Variants of a minibinder against an ArsR family transcriptional regulator

The target is a bacterial transcriptional regulator of the ArsR family.

Target sequence: MERIAETLKALSDPTRLRIVSLLRHGELCVCDLTEALQTPQSKVSRHLAFLKNAGWVRARRSGKWVYYQILDSEPSLQASIAQALTMHIAKHPVCLEDDRRYFDYLATKSSRSCD

Starting binder sequence: STEAARRFADTMALAETRQNMREIRQVVRELEVKGTSFSRMIIAAVNDVLVYAAAMRRELERELGLQ

Predicted starting complex, target first:
Amino acid sequence: MERIAETLKALSDPTRLRIVSLLRHGELCVCDLTEALQTPQSKVSRHLAFLKNAGWVRARRSGKWVYYQILDSEPSLQASIAQALTMHIAKHPVCLEDDRRYFDYLATKSSRSCD
Amino acid sequence: STEAARRFADTMALAETRQNMREIRQVVRELEVKGTSFSRMIIAAVNDVLVYAAAMRRELERELGLQ
Repeated sequence: MERIAETLKALSDPTRLRIVSLLRHGELCVCDLTEALQTPQSKVSRHLAFLKNAGWVRARRSGKWVYYQILDSEPSLQASIAQALTMHIAKHPVCLEDDRRYFDYLATKSSRSCD
Repeated sequence: STEAARRFADTMALAETRQNMREIRQVVRELEVKGTSFSRMIIAAVNDVLVYAAAMRRELERELGLQ
């Protein structure tokens, strides 16, 4: 297990917290996150790499797309904090606006995947 | 059983909590200095878990006869 302080510092960035909040809705690709966050794909990709290396998310490749989800780990202090954190961030105004953009995007999308 | 496995996992988490408590307190102080609404959410989540961890430690100590 990595040091808890370093894994918590990975969440001290607003964009990374917003990514974690969106991922509570399920597995998302980079284009979903780009649209919901209104943030350039290269920046979203860098934050996802940071979160993956810190142990917060895992990646799954499907065709030419990469999908991310919150890492479901064994019971630990880190996992307990992650669960508690998602309950708090769901109510934050910035994250509620990200949710609205994400669901609006899904409603107008011709496909559920990033194809 | 599932309950026994969960209690073992909680015990392992508590054993690591003492090592992590100083590091967690330092991160909390840094977040308090930032003072953003996101920083406060992380602090709240940490505090929720610390209350839970303290309760589980007391339960473990009771089961082991250390009280």

All structures and binding effects described here are computed predictions, and none has been measured.

The first variant carries two mutations, S to K at position 37 and V to I at position 49. Their predicted effect on binding, judged against the starting design, is a reduction. Both lie on the binder's second helix, where S37 hydrogen bonds to target H92 and V49 rests against target S80 and I81. The variant cannot be placed reliably on the target, and neither mutation can be singled out. The starting sequence remains the working design.

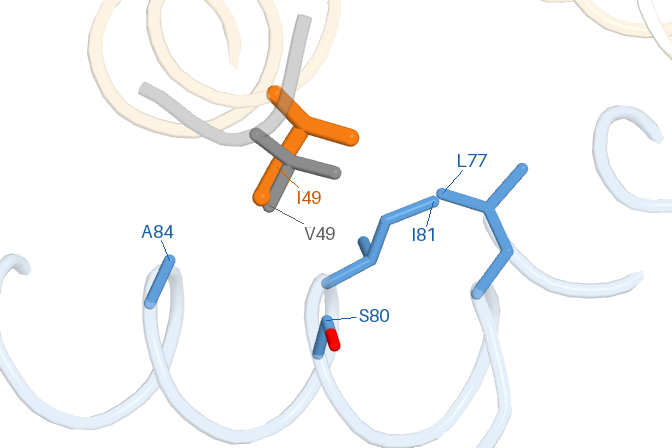
V to I at position 49, with the old side chain in gray, the new one in orange and target L77, S80, I81 and A84 in blue. Only one of the repeated predictions is pictured each time, with dashes for its possible hydrogen bonds; the text goes by what most predictions agree on, which may be fewer bonds.

Introducing M to V at position 41 is predicted to raise binding greatly. On the second helix, M41 touches target H88, I89 and H92, while valine keeps only H88 and I89. The salt bridge from binder E30 to target K9 also goes. These losses do not explain the gain, though a compact side chain may sit more easily here than flexible methionine. V41 joins the working design.

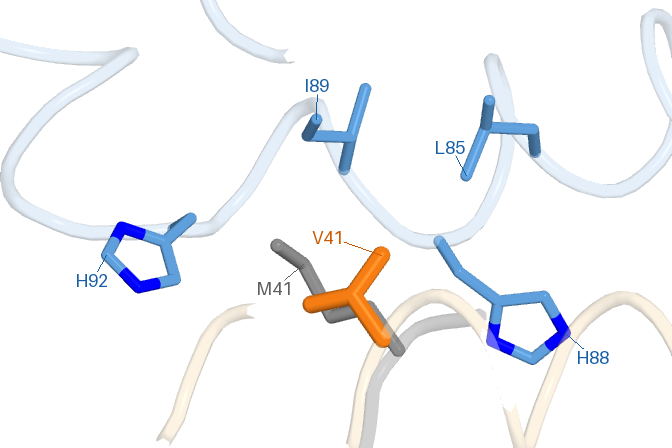
M to V at position 41, beside target L85, H88, I89 and H92.

With K to I at position 34, the modelled affinity falls. K34, on the binder's first helix, hydrogen bonds to the backbone of target S12. Isoleucine has no side-chain donor and finds no lasting contact in exchange, which probably contributes to the drop. Binder N20 also loses target I4, and binder E23 loses target A5.

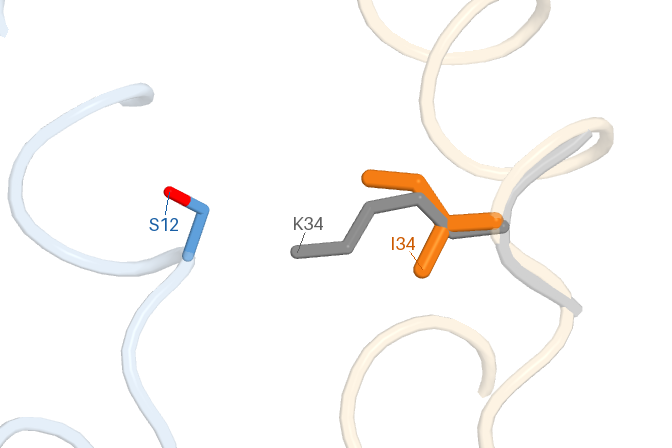
K to I at position 34, near target S12.

The predicted effect of V to M at position 27 together with F to K at position 38 is strongly negative. In the working design, V27 lies against target A5 and L8, and F38 fills a pocket lined by target P14, L17, R18, I89, H92, V94 and C95. The variant has no dependable binding pose. Burying a charge in that largely nonpolar pocket is a plausible cause, but the methionine may also contribute.

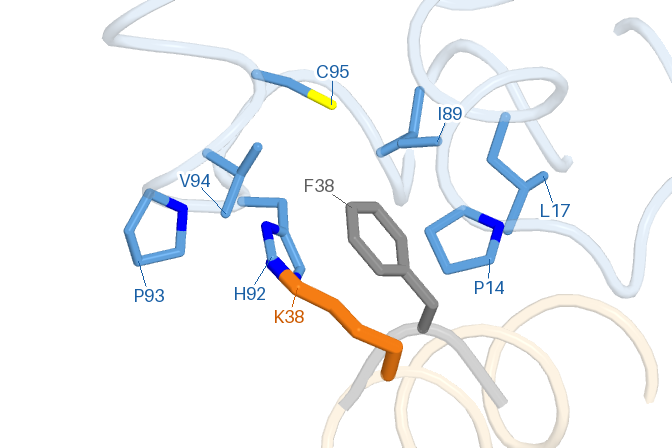
F to K at position 38, overlaid on the earlier design's pose among target P14, L17, I89, H92, V94 and C95.

Judged against the working design, the computed effect of D to A at position 48 is a large reduction in binding. D48, on the binder's second helix, hydrogen bonds to target H88. Alanine cannot do so, and the placement of the whole binder becomes uncertain, suggesting that this polar contact helps to locate the helix.

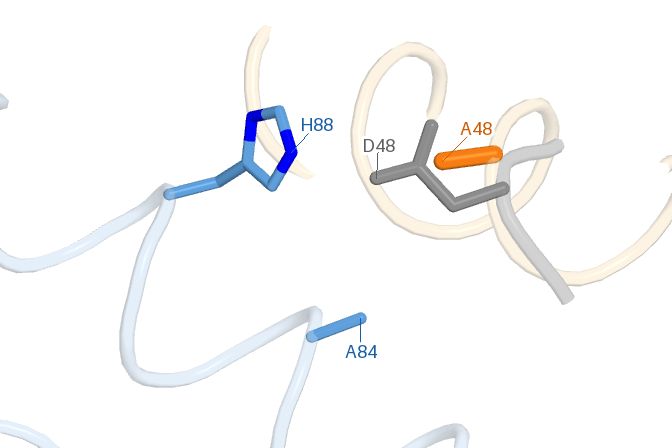
D to A at position 48, beside target A84 and H88.

Introducing F to H at position 38 is expected to lower binding sharply. Histidine still touches target P14 and L17 but gives up R18, I89, H92, V94 and C95. Packing between binder E23 and target A5, and between binder V46 and target L8, also disappears. A ring alone seems insufficient, and the pocket apparently favors the larger, less polar surface of phenylalanine.

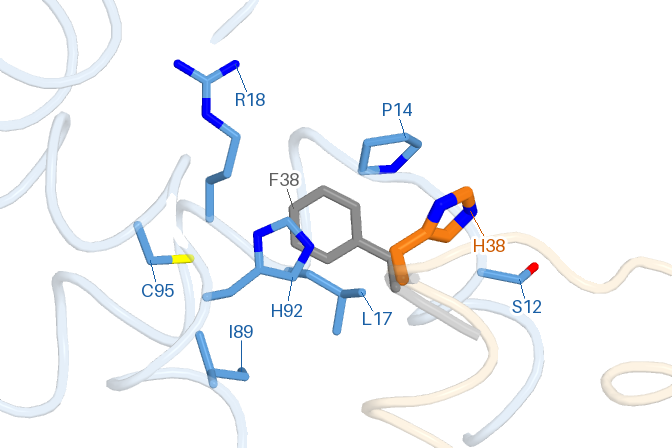
F to H at position 38, among target P14, L17, R18, I89, H92 and C95.

With E to P at position 30, predicted affinity falls steeply. Binder E30 only grazes target K9, so little direct contact is at stake, yet the variant yields no trustworthy complex. The likely cause lies in the backbone: proline lacks the amide hydrogen that helical bonding needs and could distort the first helix.

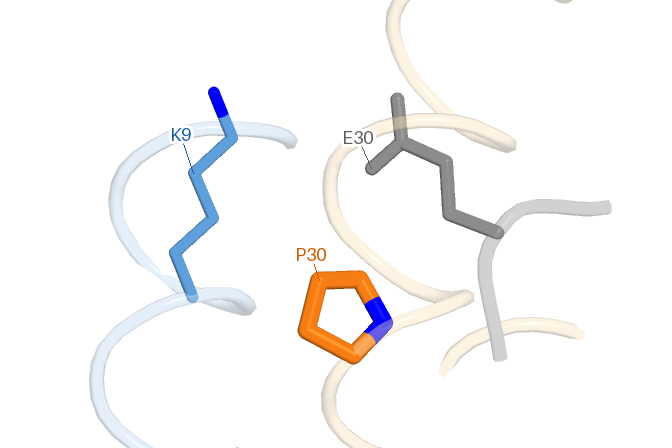
E to P at position 30, overlaid on the earlier design's pose near target K9.

The modelled effect of V to F at position 46 on binding is strongly negative. From the second helix, V46 contacts target L8, and phenylalanine reaches both L8 and I81. Meanwhile binder N20 and I24 lose target I4, and binder I42 loses target L11. The rigid ring may be too bulky to fit without shifting its neighbors.

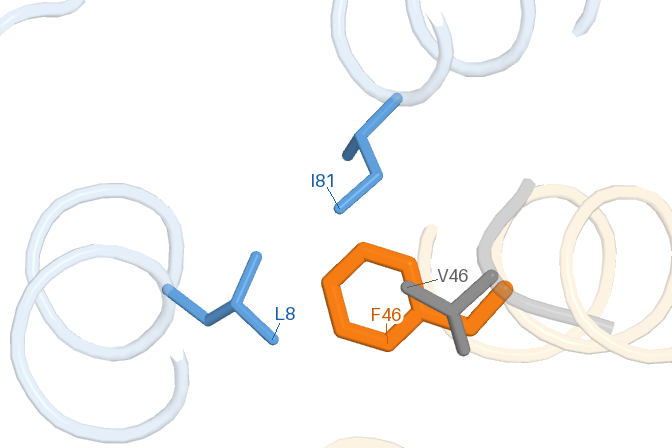
V to F at position 46, beside target L8 and I81.

For I to N at position 24, the predicted effect is a large reduction in binding relative to the working design. I24 gives the binder's first helix nonpolar contact with target I4 and L77. With asparagine, no reliable pose emerges, perhaps because an amide gives up water here without finding hydrogen bond partners.

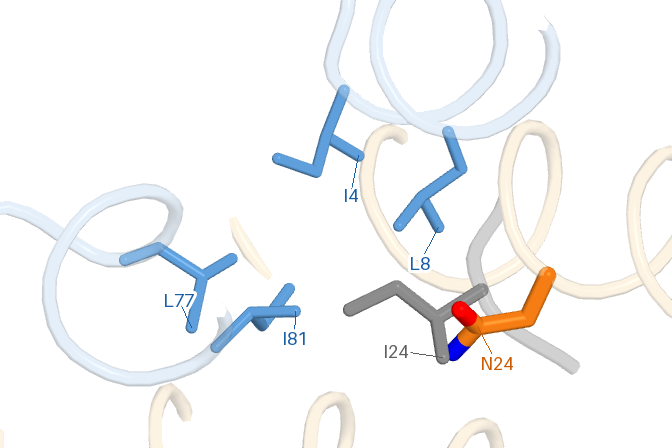
I to N at position 24, overlaid on the earlier design's pose with target I4, L8, L77 and I81.

Introducing I to W at position 42 along with V to I at position 49 is predicted to lower binding greatly. Binder I42 sits against target L11 and L17, and binder V49 against target L77, S80 and I81. The new complex is too uncertain for its contacts to be read. Crowding by tryptophan is plausible, although the mutation at position 49 is never tested alone and may share the responsibility.

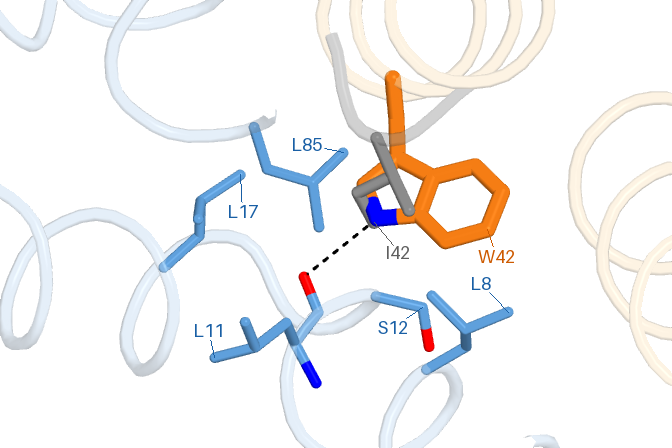
I to W at position 42, among target L8, L11, S12, L17 and L85.

With E to Y at position 23, computed affinity drops sharply. On the binder's first helix, E23 lies along target R3, I4 and A5, forming a salt bridge with R3 and a hydrogen bond to the A5 backbone. Tyrosine touches target I4, A5 and L8 but makes neither polar link. Binder Q19 gains target M1, while binder I24, V27 and I42 each lose some packing. The added surface appears a poor trade for the carboxylate.

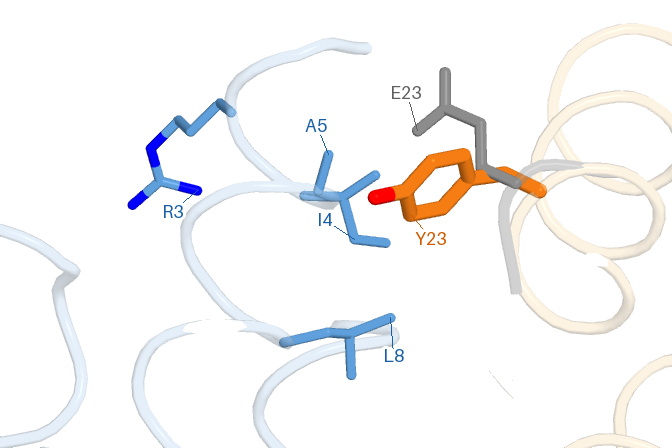
E to Y at position 23, beside target R3, I4, A5 and L8.

The expected effect of I to F at position 42 on binding is strongly negative. Phenylalanine keeps target L11 and L17 and adds L8. Binder I24, L31 and A45 gain contacts too, while binder V46 loses target L8. These mostly added contacts do not account for the result, though the ring may intrude on space that V46 otherwise uses.

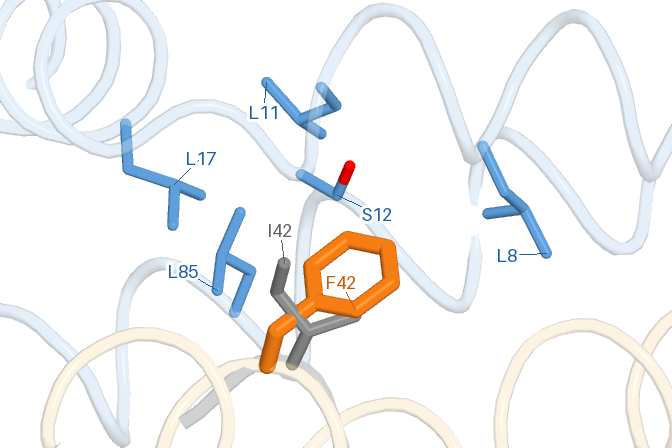
I to F at position 42, among target L8, L11, S12, L17 and L85.

Against the working design, S to Y at position 37 brings a large reduction in predicted binding. Tyrosine leans on target H92 without the hydrogen bond that serine makes. Binder E30 regains its salt bridge with target K9, but binder N20 and I24 lose target L77, and binder E23 loses its bond to the backbone of target A5. Packing against the histidine seems no substitute for bonding to it.

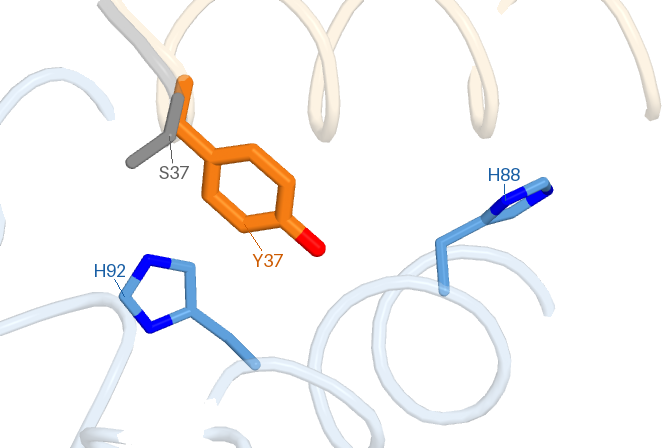
S to Y at position 37, near target H88 and H92.

Introducing S to Q at position 37 is predicted to lower binding steeply. Glutamine can form hydrogen bonds, yet here it only brushes target H92. Polarity alone therefore looks insufficient, and the short reach of serine probably matters.

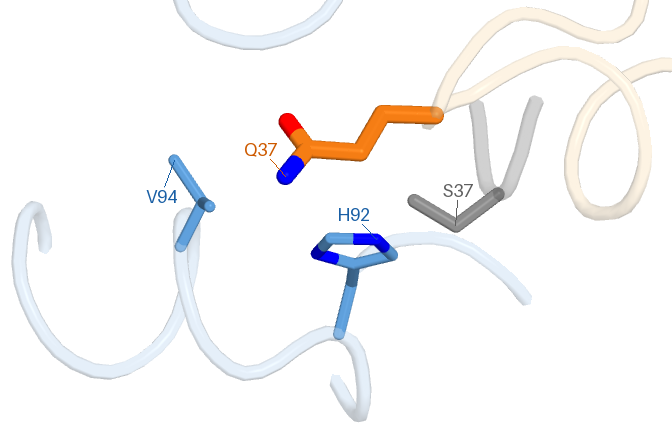
S to Q at position 37, near target H92 and V94.

With V to L at position 46, the modelled affinity rises. Leucine keeps target L8 and extends to I81, although binder N20 and I24 lose target I4 and binder V49 loses target L77. Phenylalanine reaches the same target residues and fares far worse, so shape is the likely difference: leucine may span the gap without the bulk of a ring. L46 is carried forward alongside V41.

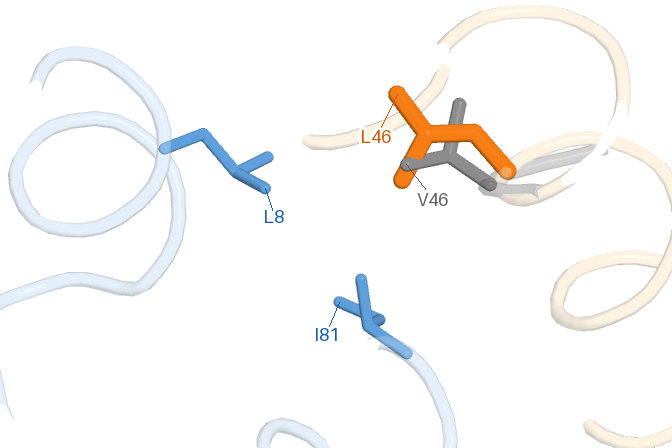
V to L at position 46, beside target L8 and I81.

The combined effect of I to L at position 42 and A to L at position 53 on predicted binding is positive. Binder L42 keeps target L11 but no longer touches L17. Farther along the second helix, binder L53 reaches target L77, where alanine has no consistent contact. That new packing could explain the gain, but neither mutation is tested alone. Both enter the working design.

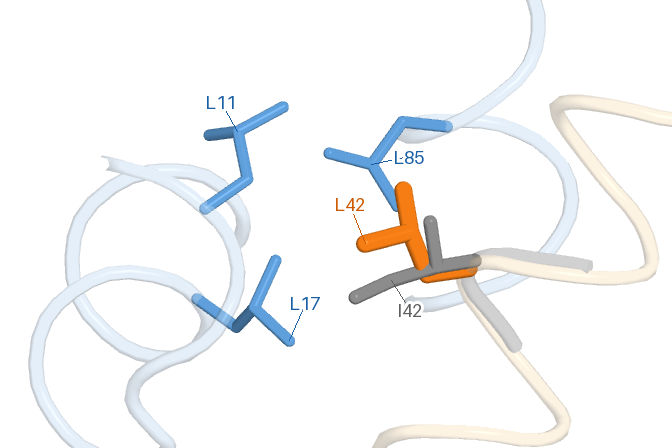
I to L at position 42, beside target L11, L17 and L85.

The predicted effect of L to R at position 42, judged against the working design, is roughly neutral. Where leucine touches target L11, arginine lies along L11, S12 and L17 and hydrogen bonds to the backbone of L8 and L11. Binder V27 loses target A5 and binder K34 loses its bond to target S12, so gains and losses may cancel. The working design keeps L42.

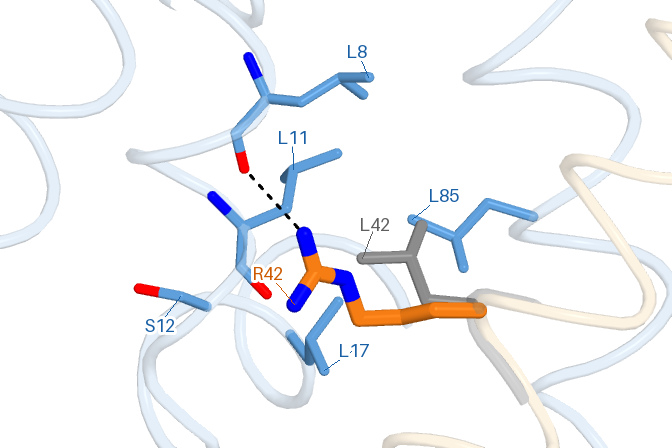
L to R at position 42, among target L8, L11, S12, L17 and L85.

The best design overall combines M to V at position 41, I to L at position 42, V to L at position 46 and A to L at position 53. Its interface is modelled with confidence, and its predicted binding is far better than that of the starting design.

Final binder sequence: STEAARRFADTMALAETRQNMREIRQVVRELEVKGTSFSRVLIAALNDVLVYLAAMRRELERELGLQ

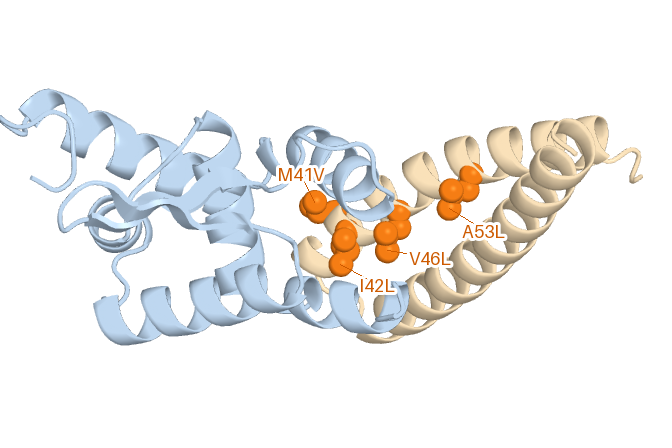
The whole final complex, with the target in pale blue, the binder in pale orange and side chains that differ from the start as orange spheres.

The predictions favor a binder that covers this target's nonpolar surface mainly with medium-sized aliphatic side chains. Valine suits position 41, against target H88 and I89, and leucine suits position 46, against target L8 and I81. Leucines at 42 and 53, facing target L11 and L77, are favored as a pair, though 42 also tolerates flexible arginine. Position 24 is best kept nonpolar, and position 38 calls for phenylalanine in the pocket around target P14, L17 and I89.

Around this core, the predictions favor keeping the binder's polar links: E23 to target R3 and the nearby backbone, K34 to the backbone of target S12, S37 to target H92 and D48 to target H88. They disfavor aromatic rings at 23, 42 and 46, even when these add contacts, as well as longer side chains at 37, polar replacements at 24 or 38, and proline within the first helix at 30.